Mutating a nanobody against Rhodobacter glutaredoxin

The target is glutaredoxin from Rhodobacter: MRVELYRTRNCTEGQQVALWLWRAGVPHGDRDLSDPAVSADLRKRTRIGISPVVLVDGRAVWGTAREQIRRLRGLGIG

The starting nanobody, numbered sequentially along its chain, is: QVQLVESGGGLVQAGGSLRLSCAASGSTFNIYHVGWYRQAPGKQREVVATSFTLGNTYYADSVKGRFTISRDNDKNTVDLQMNNLKPEDTADYYCRALFEYSSTRTAFYWGQGTQVTVSS

Predicted starting complex, target first:
């Protein structure tokens, strides 16, 4: 499975997700939503423009960090 | 192939300082995230400090204000400055990195570890 985290640098929720992926040993991308090209691409693919968002094989997981982590675990990630 | 090599561990008295260093070697690679874990005897390995690719950092609560992570992408090194060391900081310290070797592929690597012993 391909995991990509989209977040802004100073997002507390995004940092929680990044840390969880790091602790769980989940290989992932980490994309900067403060870059307008990155933000525009995410919105085009998912209609989502907030931080954080995780894409799992292109499918968006959103919500609070806690909710995203629960959903990722439910997918067998982590 | 990527290899991570730690150095700088040793025996130190409580209140003292150590600087750990982790050097990455191998073919062309991009360091995405890099940081330090530690494992005390009988305990689970835990994150100590992390430098994320976006530039933000994380420190475990037990080390905030005492430890400082720094990375040098030109030298492919990451250092952990450990000040005001306590006996509870005694552990094997491991460098870990997430490397990006293509626009869509990343992989984790561990170092071999370096022992830190803090005597009272």
């Amino acid at each position: 499975m391909r995991v990509e985290l989209y977040r802004t640098r100073n997002c507390t929720e995004g940092q929680q997700v990044a840390l969880w992926l790091w602790r769980a040993g989940v290989p992932h991308g980490d994309r900067d939503l403060s870059d307008p090209a990155v933000s525009a691409d995410l919105r085009k693919r998912t209609r989502i423009g907030i931080s954080p968002v995780v894409l799992v094989d292109g499918r968006a997981v959103w919500g609070t960090a806690r909710e995203q982590i629960r959903r990722l675990r439910g997918l067998g990630i982590g | 192939q990527v290899q991570l090599v730690e150095s700088g561990g040793g025996l130190v008295q409580a209140g003292g300082s150590l600087r750990l260093s982790c050097a990455a070697s191998g073919s062309t690679f991009n360091i995405y995230h890099v940081g330090w874990y530690r494992q005390a005897p009988g305990k689970q390995r835990e994150v100590v400090a992390t430098s994320f690719t976006l530039g933000n950092t994380y420190y475990a609560d037990s080390v905030k204000g005492r430890f400082t992570i720094s990375r040098d992408n030109d030298k492919n090194t990451v250092d952990l400055q450990m000040n005001n060391l306590k006996p509870e900081d005694t552990a094997d310290y491991y460098c870990r990195a997430l490397f990006e070797y293509s626009s869509t592929r990343t992989a984790f690597y561990w170092g071999q570890g370096t022992q830190v012993t803090v005597s009272s």

Every structure and binding outcome here is a prediction, with no experimental measurement behind it.

In the first step, provided V34D, R96Y and F108N are present, the binder's hold on the target is predicted to loosen greatly. In the starting design, the binder's Val34 grazes the target's Trp22, Arg96 lies against that tryptophan and hydrogen-bonds to its backbone, and Phe108 covers Trp22, Gly25, Val26 and Pro27. The variant cannot be placed reliably, so its contacts are unknown. Disturbing the largely nonpolar surroundings of Trp22 is a plausible cause, and the starting design stays.

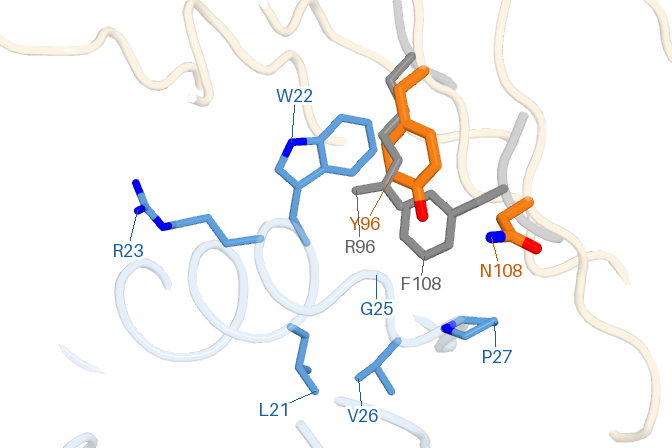
F108N and R96Y near the target's Trp22 and Gly25 to Pro27, with old side chains gray, new ones orange and target residues blue. Throughout, dashed lines are the polar contacts of just the one model drawn; only those that persist from model to model count as bonds in the text.

The modelled interaction made by the N56R, R96H and E100D variant loses much strength against the starting design. Asn56 in CDR2 hydrogen-bonds to the target's Arg7 and Gln15 and touches Arg9, whereas Arg56 keeps only a backbone bond to Gln15. His96 still meets Trp22 but loses the hydrogen bond, and Asp100 gives up a faint contact with the target's Arg31. A positive charge beside Arg7 and Arg9 may be repelled, although its effect is not isolated. The mutations are dropped.

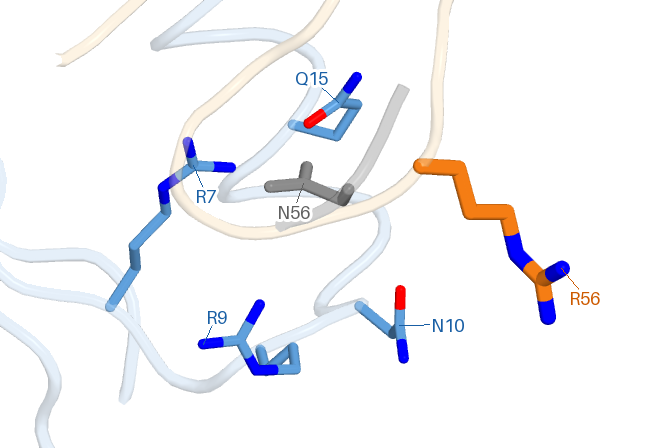
N56R beside the target's Arg7, Arg9, Asn10 and Gln15.

Next comes the binder carrying Y32I and V34M in CDR1, which is predicted to outperform the starting design. Tyr32 rests on the target's Gly29 and Asp30 and hydrogen-bonds to Asp30 and Arg31, while Ile32 only brushes His28 to Asp30. Met34, like the valine, scarcely reaches Trp22. Elsewhere, the binder's Leu54 gains contact with Arg9 as Asn56 loses it, and Thr106 settles against His28. These contacts do not readily explain the gain. Both mutations are carried into the best design so far.

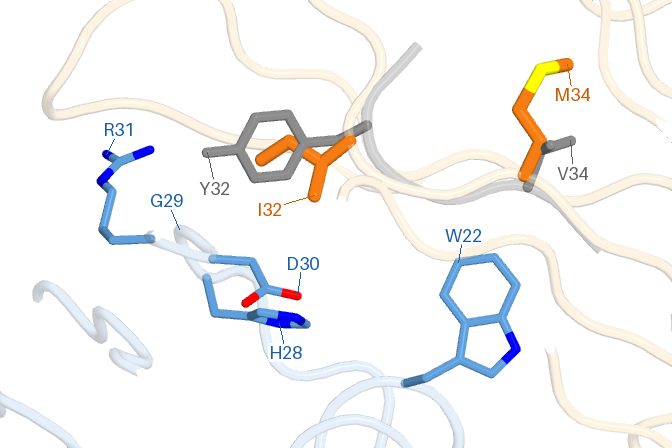
Y32I and V34M with the target's Trp22 and His28 to Arg31.

The T50N, F52G and F108Y variant shows far poorer predicted binding. In the best design so far, the binder's Thr50 touches and hydrogen-bonds to Trp22, Phe52 lies on the target's helical Ala18 and Leu19, and Phe108 spans Trp22 and the loop beyond. No dependable arrangement emerges for the variant. Glycine removes a whole hydrophobic ring, which could be costly, but either accompanying mutation may also contribute. None is kept.

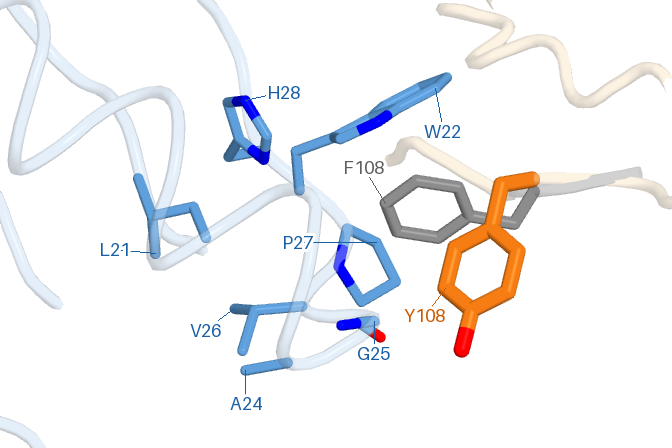
F108Y, laid onto the earlier design's pose, near the target's Trp22 and Ala24 to His28.

For this binder, S103A in CDR3 is computed to be about neutral for binding. Ser103 hydrogen-bonds through its backbone to the target's Arg2 and Arg31, and Ala103 retains the bond to Arg31. The hydroxyl therefore seems dispensable. The best design so far is unchanged.

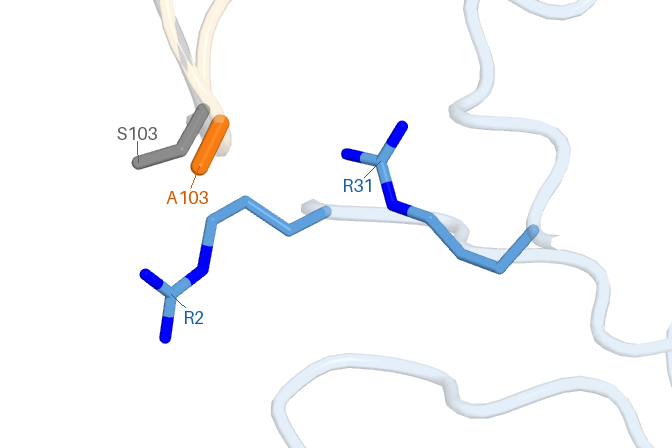
S103A with the target's Arg2 and Arg31.

On this prediction, E100I would make binding weaker. In the best design so far, the binder's Glu100 forms a salt bridge with the target's Arg31. Isoleucine cannot pair with that charge and finds no stable contact, and the backbone bond from Ser103 to Arg31 disappears too. The cost probably comes from losing this attachment with nothing in exchange, and Glu100 stays.

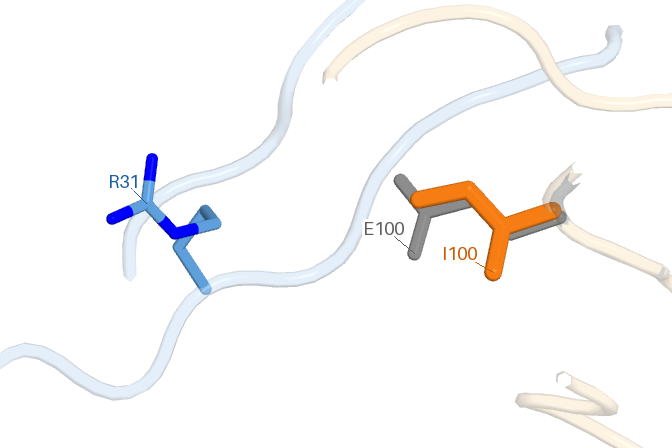
E100I with the target's Arg31.

With G55N present in CDR2, the binder's grip is expected to stay about the same. Glycine and asparagine alike only skim the target's Arg9. The binder's Phe52 gains contact with Trp22 and Leu54 gains a backbone bond to Arg9, but these bring no clear benefit, and the mutation is not adopted.

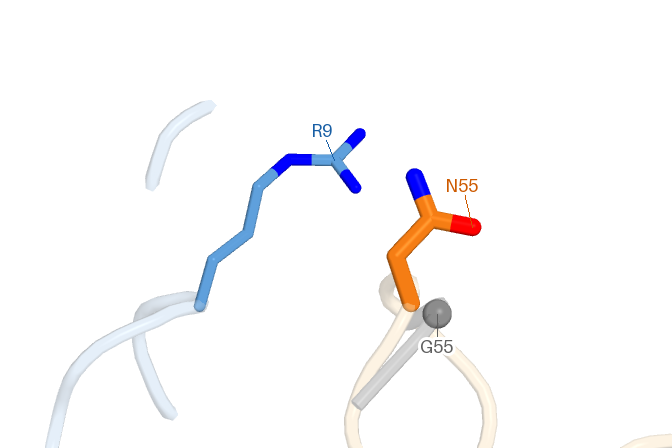
G55N with the target's Arg9.

The modelled interaction of the T57E variant keeps roughly the strength of the best design so far. Both threonine and glutamate bond to the target's Gln15 through the binder's backbone, which presumably makes the side chain unimportant. Thr57 is retained.

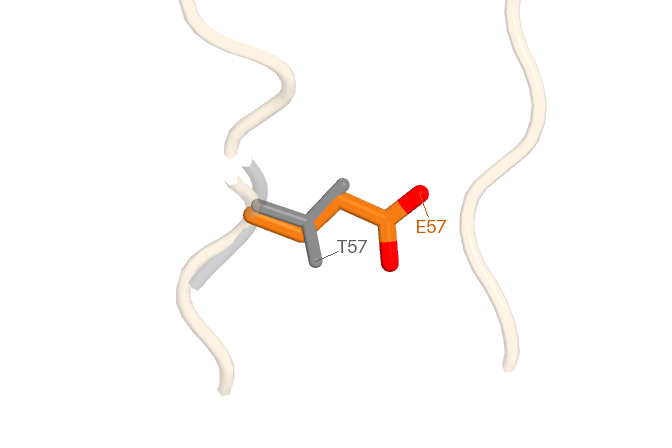
T57E, with no target residue close enough to be drawn.

The binder carrying H33P and F99L roughly matches the best design so far in predicted binding. His33 in CDR1 touches the target's Trp22 and Asp30 and hydrogen-bonds to His28 and Asp30, while Pro33 keeps only the Trp22 contact. Neither residue at binder position 99 engages the target steadily. The binder's Leu98 gains contact with Pro27, but Tyr37 loses a bond to Trp22, Thr53 leaves Asp30 and Thr57 releases Gln15. The contacts do not explain why so much loss is tolerated. Neither mutation goes forward.

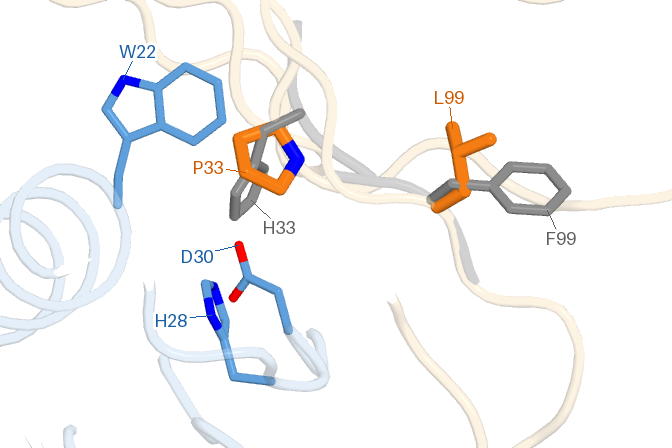
H33P and F99L with the target's Trp22, His28 and Asp30.

The E100R, S103A and T106A variant shows better predicted binding. The salt bridge from Glu100 to Arg31 is lost, as are the bonds from Ser103 to Arg2 and Arg31, from Thr106 to His28, and the contact of Thr104 with Arg2. Instead, Arg100 and Ala106 lie against the target's Met1, while Ala103 lightly touches Met1 and Glu4. CDR3 seems to find an alternative hold at the N-terminus, which would explain why losing the salt bridge is affordable here but not with E100I. S103A alone is neutral, and the contributions of the other two cannot be separated. All three enter the best design so far.

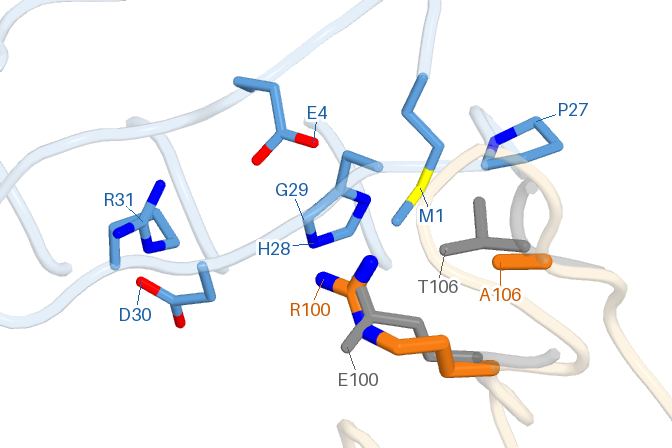
T106A and E100R with the target's Met1, Glu4 and Pro27 to Arg31.

Together, G35N, T50P and L54N are computed to hinder binding severely. The binder's Gly35 sits just within reach of Trp22, Thr50 hydrogen-bonds to it, and Leu54 nestles among the target's Arg7, Thr8, Arg9, Asp30 and Asp32. The variant's position on the target is uncertain. Crowding near Trp22, loss of the threonine hydroxyl and removal of leucine's nonpolar surface are all possible causes. The set is discarded.

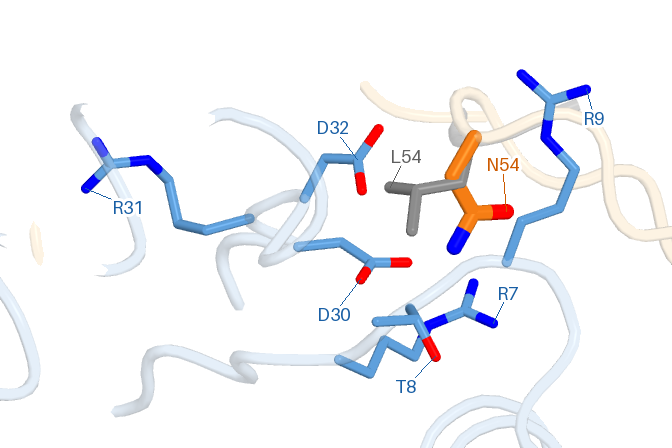
L54N, laid onto the earlier design's pose, among the target's Arg7 to Arg9 and Asp30 to Asp32.

On this prediction, N56D would make binding stronger. The binder's Asn56 hydrogen-bonds to the target's Arg7 and Gln15. Asp56 keeps the Gln15 bond, forms a salt bridge with Arg7 and also contacts Arg9. Since the two side chains are nearly the same shape, the gain probably comes from placing negative charge beside the arginines, a reading consistent with the earlier variant containing N56R. Asp56 joins the best design so far.

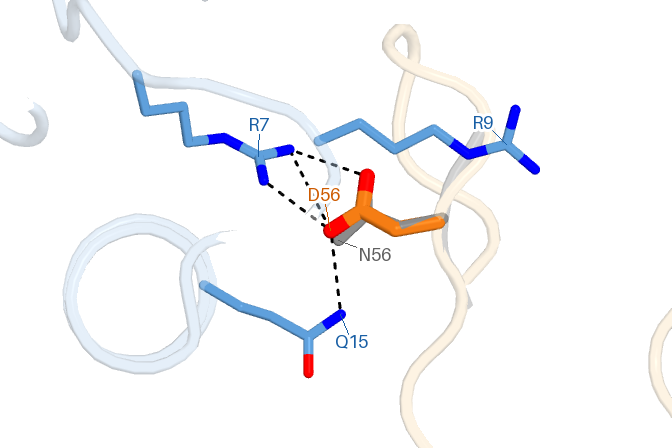
N56D with the target's Arg7, Arg9 and Gln15.

Provided G35D, F52L and Y58N are present, the binder's hold is predicted to slacken sharply. Before mutation, Gly35 borders Trp22, Phe52 covers the target's Gln15, Ala18 and Leu19, and Tyr58 rests on Leu19 and hydrogen-bonds to Arg23. No trustworthy complex is obtained afterwards. Removing both rings from the helix could be responsible, as could adding a charge near Trp22. These mutations are left behind.

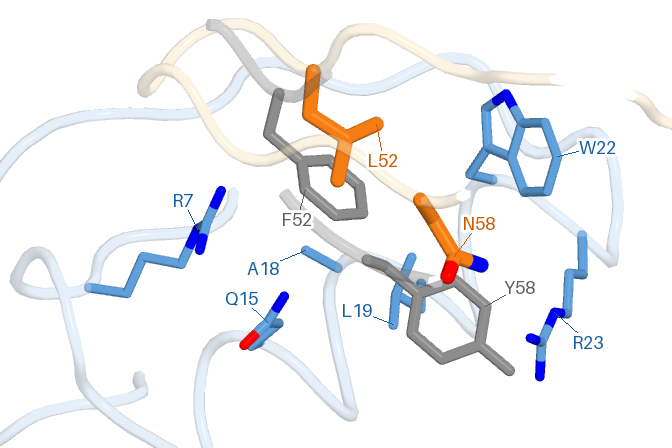
F52L and Y58N with the target's Gln15, Ala18, Leu19 and Arg23.

The R105K variant is expected to keep about the strength of the best design so far. Arg105 in CDR3 only grazes the target's Met1, and lysine has no lasting contact. So marginal a touch apparently matters little, and the arginine stays.

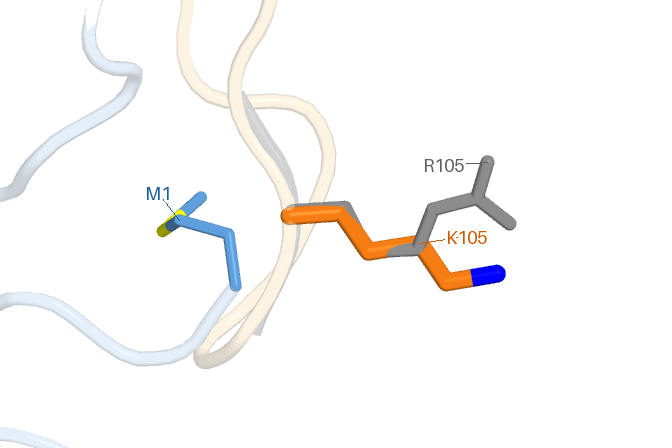
R105K with the target's Met1.

The binder carrying T57V approximately matches the best design so far in modelled binding. Val57 preserves threonine's backbone bond to the target's Gln15. As with glutamate, this suggests that the main chain does the work here. The mutation is not taken up.

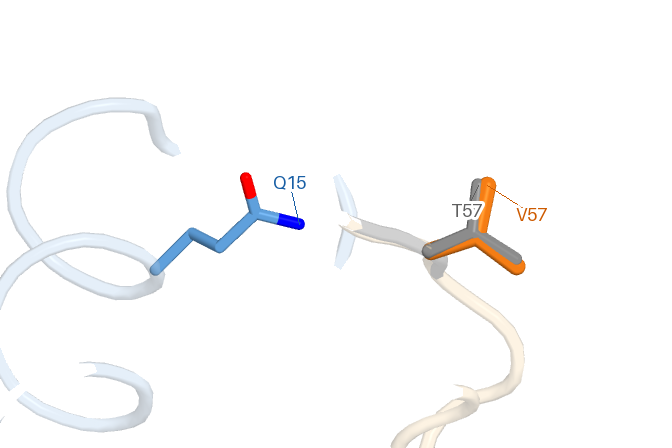
T57V with the target's Gln15.

The I32P and F52Y variant shows much poorer predicted binding. Pro32 loses isoleucine's slight contacts with the target's His28 and Asp30. Tyr52 touches only Ala18, where phenylalanine also reaches Gln15 and Leu19. The binder's Leu98 gains Pro27, but Thr53, Leu54 and Thr57 lose their contacts with Asp30, Thr8 and Gln15, respectively. The added hydroxyl may displace CDR2, or proline may distort CDR1. Neither mutation is retained.

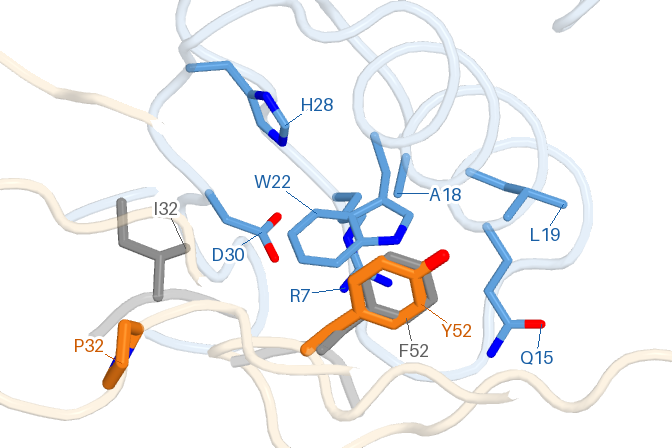
F52Y and I32P with the target's Gln15, Ala18, Leu19, His28 and Asp30.

The best design overall carries Y32I, V34M, N56D, E100R, S103A and T106A. It is predicted to bind far better than the start, with a confidently modelled interface.

Its sequence is: QVQLVESGGGLVQAGGSLRLSCAASGSTFNIIHMGWYRQAPGKQREVVATSFTLGDTYYADSVKGRFTISRDNDKNTVDLQMNNLKPEDTADYYCRALFRYSATRAAFYWGQGTQVTVSS

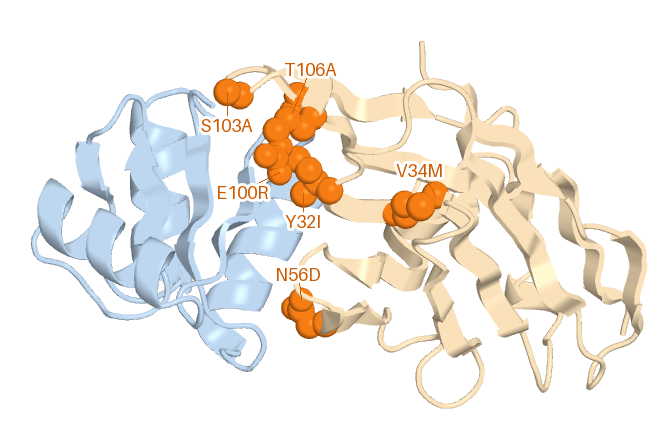
The final complex, with the target pale blue, the binder pale orange and side chains that differ from the start as orange spheres.

The predictions favor a binder that encloses the target's Trp22, here using His33, Tyr37, Thr50, Arg96 and Phe108 to combine nonpolar contact with hydrogen bonds. Along the same helix, they favor the aromatic Phe52 and Tyr58 over Leu19, with the tyrosine also bonding to Arg23. Leu54 supplies nonpolar bulk between the target's Arg7 and Asp30, and the clearest single preference is for aspartate at binder position 56, paired with Arg7. CDR3 seems to need an attachment of its own, with the Met1 contacts of Arg100, Ala103 and Ala106 preferred to the earlier hold on Arg31. Binder positions 55, 57 and 105 tolerate the substitutions tried.

The predictions discourage positive charge at position 56 and giving up the Arg31 salt bridge without a replacement. They also discourage replacing Gly35, Thr50, Phe52, Arg96 or Phe108. Every variant that does so fares far worse, although each carries several mutations, so the evidence applies to the combinations more firmly than to any one residue.